# Designing a minibinder for an amidohydrolase-related protein

The target was an amidohydrolase-related domain-containing protein from a Betaproteobacteria bacterium.

Target sequence: MLRTLKCPVIALEEHYWDNELAARFVGAEGVRDPEMLKRLYDVGELRLSEMDEAGIDMQILSHGAPSAQKLTGTDAVDLTRRVNDRLQAVVAANPTRFAAFAALPTSDPKAAAAELERTTKLGFKGSRT

Starting binder: QIIRLPGGTEAIKVSKNESKEEIKEKIKELIGDDDDEYIDSLLEIVKEAFPNGPVVIANPPNVSKTGYIKNPKEFQKAIEKAEKLQ

Structure prediction before any mutation:
């Protein structure tokens, strides 16, 4: 790819949806335009191909609303941990194309602080809701 | 200094020799947020990925914050035009 004259492009605050977390959304929370929903769930070939066509070199990903802050209990903590592990894998698969902010189980402040510390060790630069 | 791109995306261009503080102020203006911790995290990501600049930093509108660019080729052409304004 000839990019000698092209300035790199990084897009901030791009959203995605994790399948397991989004399955917890109820009513209107989960309703989106079908083409948008298809792309929210895609963190692989479709997303990368459209980034390439648009000339976007990097996206900074975070989970779109409502995300993890509405979840409660120990199941919410475990689910959020799995979500972040999957997001870390997305970044690790294409580290020059993706960076990410972690989701946090903010209904449990101690668990959220522990998850923030854990995800920082995984390479996340912080959290975003 | 704010560049308007297709679909309501706003962007700024960071030049090769801009200081960390200059870039931070541009990001604050672009996203309309002055949470220093969040802005510092964004800056760290940008500098880690593109340490020597120049770089275009894009902020898609809330409707497009899904990774969805309806007309990618039109978006690319707009970026190319914006790059020539430098």
């Amino acid at each position: 790819m000839l990019r000698t004259l092209k300035c790199p492009v990084i897009a901030l605050e791009e959203h995605y949806w994790d399948n397991e977390l989004a399955a917890r959304f109820v009513g209107a929370e989960g309703v989106r335009d079908p083409e948008m929903l298809k792309r929210l769930y895609d963190v692989g070939e479709l997303r990368l191909s459209e980034m390439d066509e648009a000339g976007i070199d990097m996206q900074i990903l975070s989970h779109g609303a409502p995300s993890a802050q509405k979840l409660t209990g120990t199941d919410a903590v475990d689910l959020t941990r799995r979500v972040n592990d999957r997001l870390q894998a997305v970044v690790a698969a294409n580290p020059t194309r993706f960076a990410a902010f972690a989701a946090l189980p903010t209904s449990d402040p101690k668990a959220a602080a522990a998850e923030l510390e854990r995800t920082t060790k995984l390479g996340f630069k912080g959290s975003r809701t | 200094q704010i560049i308007r791109l297709p679909g309501g995306t706003e962007a700024i261009k960071v030049s090769k020799n801009e200081s960390k503080e200059e870039i931070k102020e541009k990001i604050k203006e672009l996203i309309g947020d002055d949470d220093d911790e969040y802005i510092d995290s964004l800056l760290e990501i940008v500098k880690e990925a593109f340490p020597n600049g120049p770089v275009v930093i894009a902020n898609p509108p809330n409707v497009s914050k899904t990774g969805y660019i309806k007309n990618p080729k039109e978006f690319q052409k707009a970026i190319e035009k914006a790059e020539k304004l430098q």

All structures and changes in binding described here were predicted by computation, not measured.

## The second helix and the interface loop

The first variant swapped V to I at position 46, and computed binding stayed about level. Either side chain rested against target I10 from the binder's second helix, so the added carbon found no new partner. The starting binder remained the working design, to be replaced only by a variant predicted to bind better.

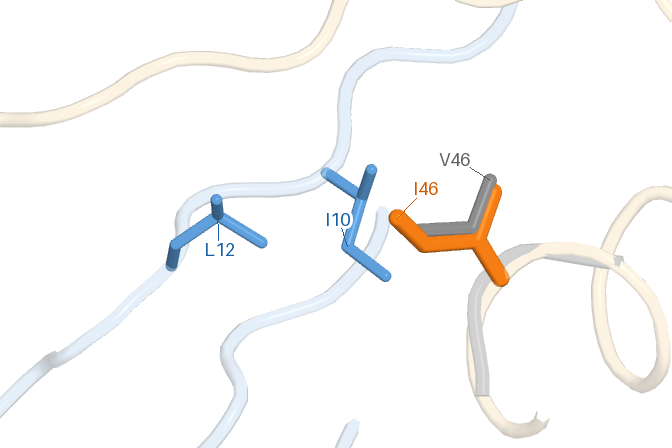
V to I at position 46 near target I10 and L12, with the old side chain gray, the new one orange and target residues blue. In every panel, a dashed line is a polar contact in that particular model; the text follows the consensus of the predictions, so the two can differ.

Swapping Y to A at position 38, K to R at 65 and Y to F at 68 left predicted binding essentially unchanged. In the second helix, A38 gave up a hydrogen bond to target E13. In the loop, R65 preserved the salt bridge to E13, and F68 still met target R39. Binder D34 replaced D33 in pairing with target R128, so these exposed charges seemed able to rearrange.

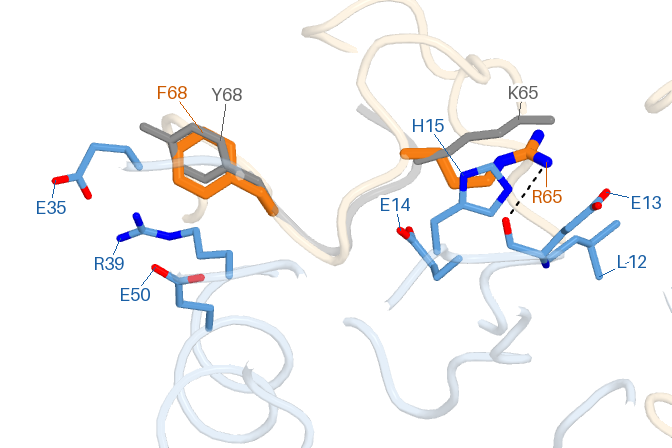
K to R at position 65 and Y to F at 68, with target E13, H15 and R39.

A variant with K to V at position 13, Y to R at 38 and V to W at 55 was predicted to weaken binding. R38 formed a salt bridge with target E13 but brought positive charge near target R128, which lost its pairing with binder D33. Repulsion may have contributed, though the swaps were not separated. V13 made no lasting contact, while W55 reached target I10 as well as P8.

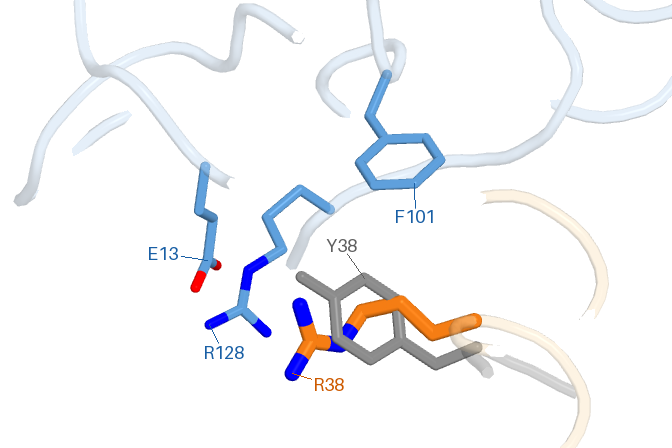
Y to R at position 38, with target E13, F101 and R128.

With K to G at position 65, F to A at 75 and E to M at 83, computed binding hardly moved. The binder nevertheless shifted. G65 lost the salt bridge to target E13, and in the third helix A75 and M83 left their old partners for target A113 and P109. The new contacts may have offset the losses.

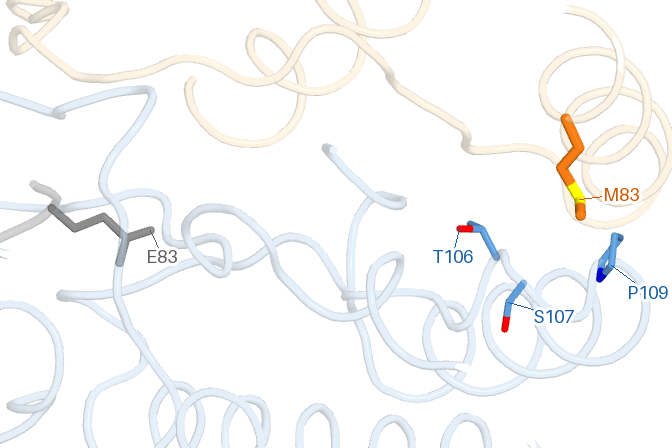
E to M at position 83 near target T106, S107 and P109, with the old binder overlaid on the new pose.

## The first helix and the paired strand

The single swap of L to K at position 30 was predicted to impair binding severely. In the first helix, L30 had only grazed target L12, and K30 had no stable partner. So small a loss could not explain the result. The charge may have disturbed the binder's own nonpolar packing.

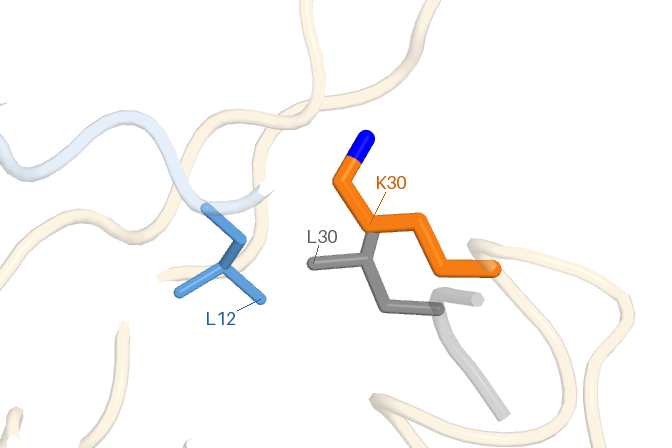
L to K at position 30, beside target L12.

Computed binding went down after a swap of I to R at position 57. This residue lay in the binder's third strand, which paired with the target's backbone. Isoleucine had covered target I10 and L12, whereas arginine formed a salt bridge with target E14, and binder V56 lost its backbone bond to target P8. The charge pair apparently did not repay the lost nonpolar contact and strand pairing.

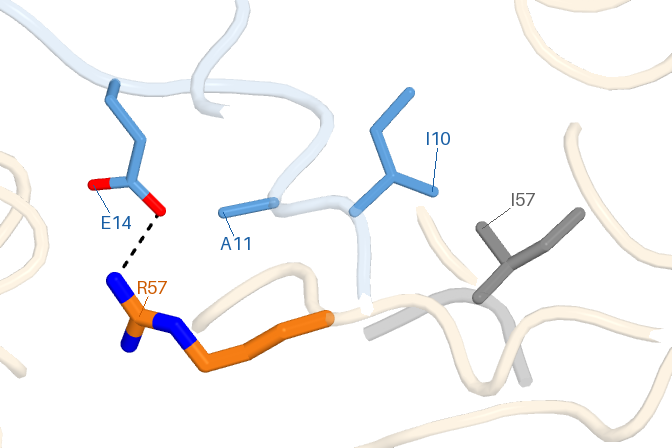
I to R at position 57 near target I10, A11 and E14, with the old binder overlaid on the new pose.

Combining F to M at position 50, V to F at 55 and K to S at 65 had little effect on predicted binding. M50 and F55 kept nonpolar contact with target P8. S65 traded contacts with target E13 and H15 for a hydrogen bond to E14, again suggesting that the lysine's salt bridge was replaceable.

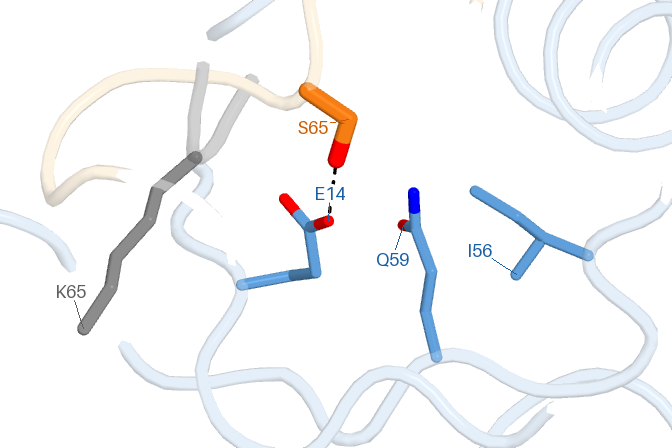
K to S at position 65 near target E14, I56 and Q59, with the old binder overlaid on the new pose.

Swaps of I to F at position 57, A to K at 58 and Q to L at 76 were together predicted to weaken binding. F57 still covered target I10 and L12, and K58 kept its backbone bonds, but the binder shifted. L76 left target A54 for the patch around P109, and binder F75 lost target A54 and I56. Bulkier strand residues may have displaced the third helix, though L76 could also have done so.

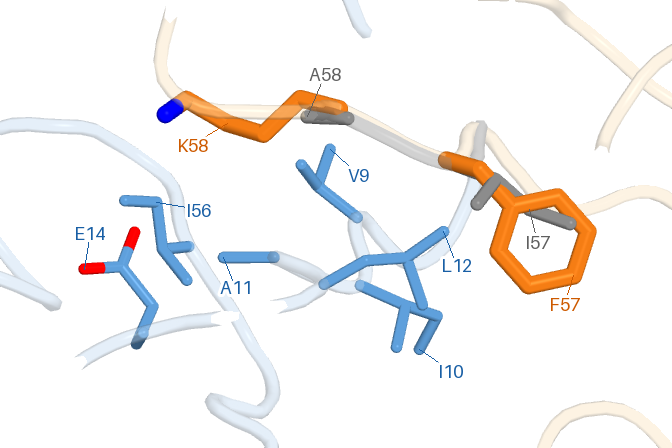
I to F at position 57 and A to K at 58, with target I10, L12 and I56.

Swapping L to V at position 30 made no appreciable difference to computed binding. Valine, like leucine, merely brushed target L12, while binder I27 and I31 gained contact with it. Set beside the lysine result, this suggested that nonpolar character mattered more here than length.

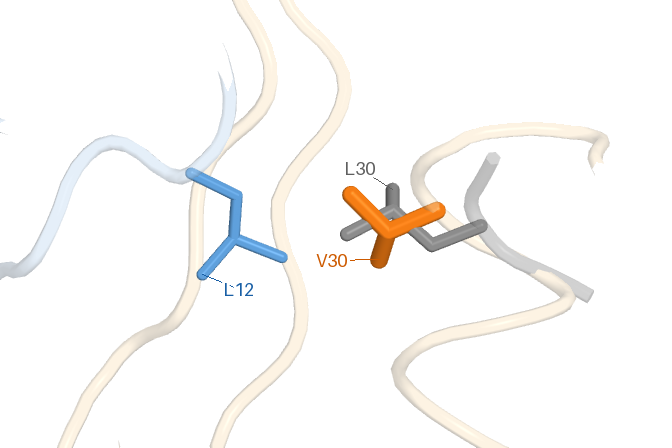
L to V at position 30, beside target L12.

Predicted binding fell with V to A at position 55, A to S at 58 and P to A at 60. A55 scarcely reached target P8, and S58 kept its backbone bonds but lost contact with target A11. Although A60 settled against target A11 and E14, thinner nonpolar cover along the strand plausibly outweighed that gain.

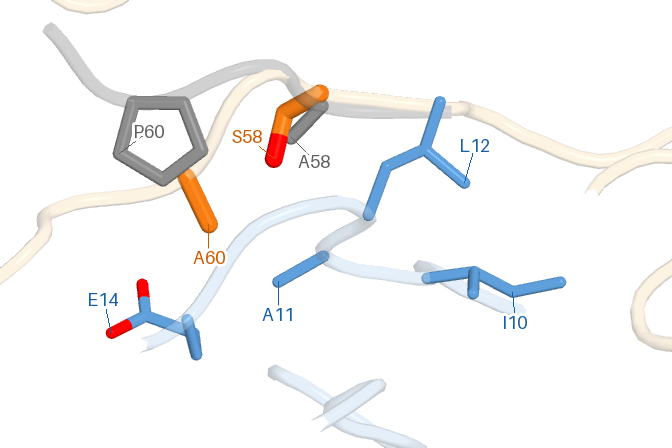
A to S at position 58 and P to A at 60, with target A11, L12 and E14.

## Side chains around target L12 and F101

A variant carrying Y to F at position 38, L to F at 42 and I to H at 57 was predicted to weaken binding drastically. The original residues had covered target I10, L12 and F101, and Y38 had hydrogen-bonded to target E13. The variant could not be placed reliably on the target, so its contacts offered no explanation.

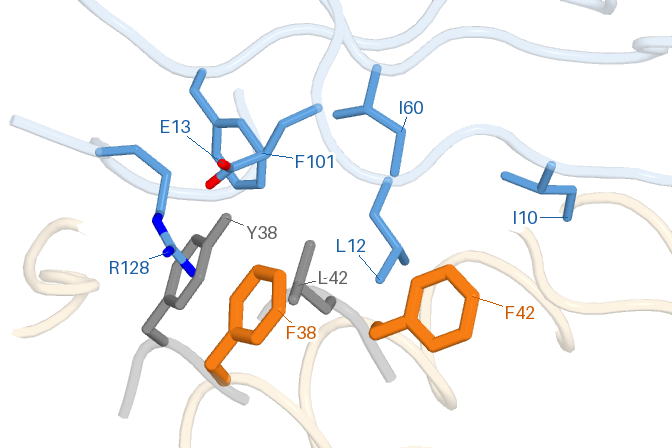
Y to F at position 38 and L to F at 42, with target L12, E13 and F101.

The swap of I to L at position 57 was predicted to strengthen binding, and this variant became the working design. L57 retained target L12 but lost I10, while binder I27 gained target L12 and binder L42 moved from L12 to target I60. Similar rearrangements had occurred earlier without benefit, so the contacts did not explain the gain. Leucine's different branching may have fitted better.

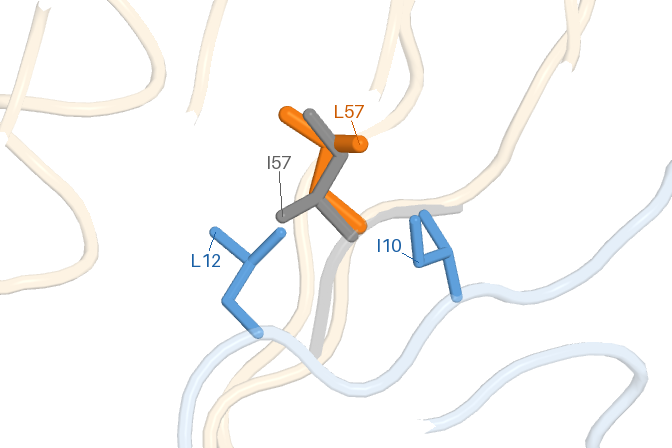
I to L at position 57, with target I10 and L12.

Computed binding went up with L to Y at position 42, F to Y at 50 and P to L at 60, and all three swaps joined the working design. Y42 kept contact with target I60 and F101, added L12, and hydrogen-bonded to the L12 backbone. Tyrosine suited a nonpolar patch bordered by an available backbone group, though its share of the gain was not isolated. Y50 and L60 kept their predecessors' partners, and binder V55 and L57 both reached target I10.

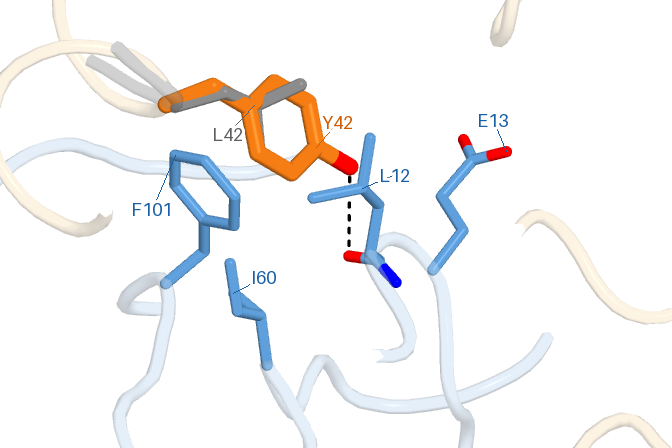
L to Y at position 42, with target L12, I60 and F101.

## The flanks of the strand and second helix

Swapping L to I at position 30, V to L at 55 and E to D at 83 was predicted to impair binding. I30 loosened its contact with target L12. L55 and D83 kept their partners, but binder V56 lost target C7 and V9, hinting at a less snug strand. No single swap could be blamed.

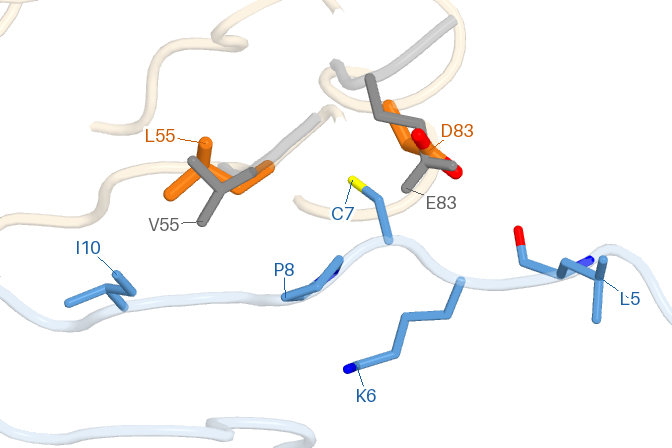
V to L at position 55 and E to D at 83, with target C7, P8 and I10.

With K to P at position 13, Y to L at 42 and L to P at 60, computed binding dropped. Restoring L42 removed both the packing and the backbone hydrogen bond at target L12, while P60 still touched target E14. This was consistent with a useful role for tyrosine, but P13, although clear of the target, could have strained the binder's second strand.

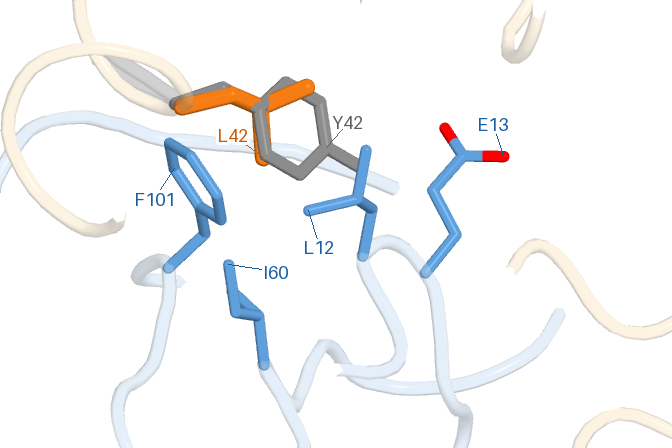
Y to L at position 42, with target L12, I60 and F101.

Swaps of Y to D at position 38, S to W at 41 and L to Y at 60 were predicted to weaken binding. D38 formed a salt bridge with target R128, W41 spread across target K125 to S127, and Y60 hydrogen-bonded to target E14. However, binder V56 lost target V9, and binder K65 lost a bond to the target E13 backbone. The added bulk may have unsettled the existing fit.

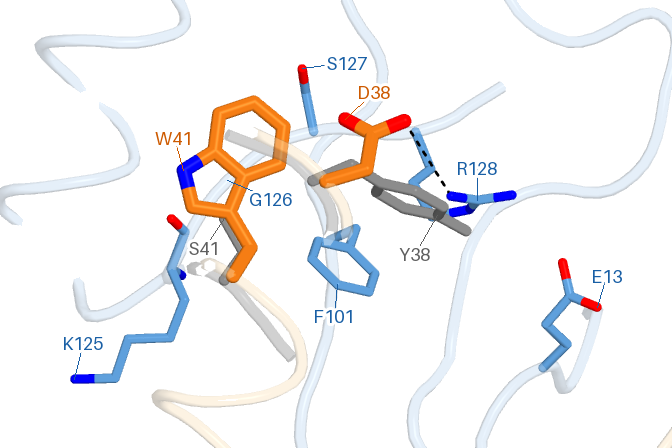
Y to D at position 38 and S to W at 41, with target F101, K125 and R128.

## The interface as a whole

The best design carried Y42, Y50, L57 and L60. It had a confidently modelled interface and was predicted to bind far more strongly than the starting binder.

Final binder: QIIRLPGGTEAIKVSKNESKEEIKEKIKELIGDDDDEYIDSYLEIVKEAYPNGPVVLANLPNVSKTGYIKNPKEFQKAIEKAEKLQ

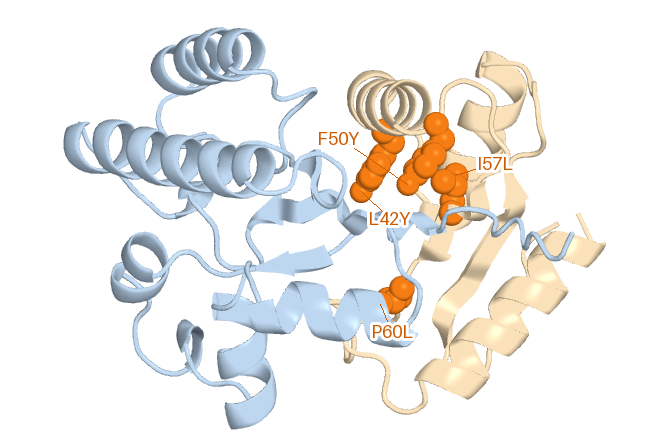
The final complex, with the target pale blue, the binder pale orange and side chains that differ from the start as orange spheres.

The predictions favored a binder strand at positions 55 to 58, paired through its backbone with target P8, I10 and L12. Its side chains were modest and nonpolar, with leucine preferred at 57. Alongside it, binder I45, V46, A49 and Y50 covered the nonpolar surface formed by target P8, I10, M58, I60 and A99. Tyrosine at 42, favored in combination with Y50 and L60, supplied both packing and a backbone hydrogen bond at target L12.

At the margins, binder E48 paired with target K125, and binder P72 and F75 rested on target A54. Position 65 tolerated several residues in the combinations tested, while position 30 did best with leucine or valine. The predictions argued against positive charge at 30 or 57, and against adding bulk or salt bridges at the expense of the strand's close fit.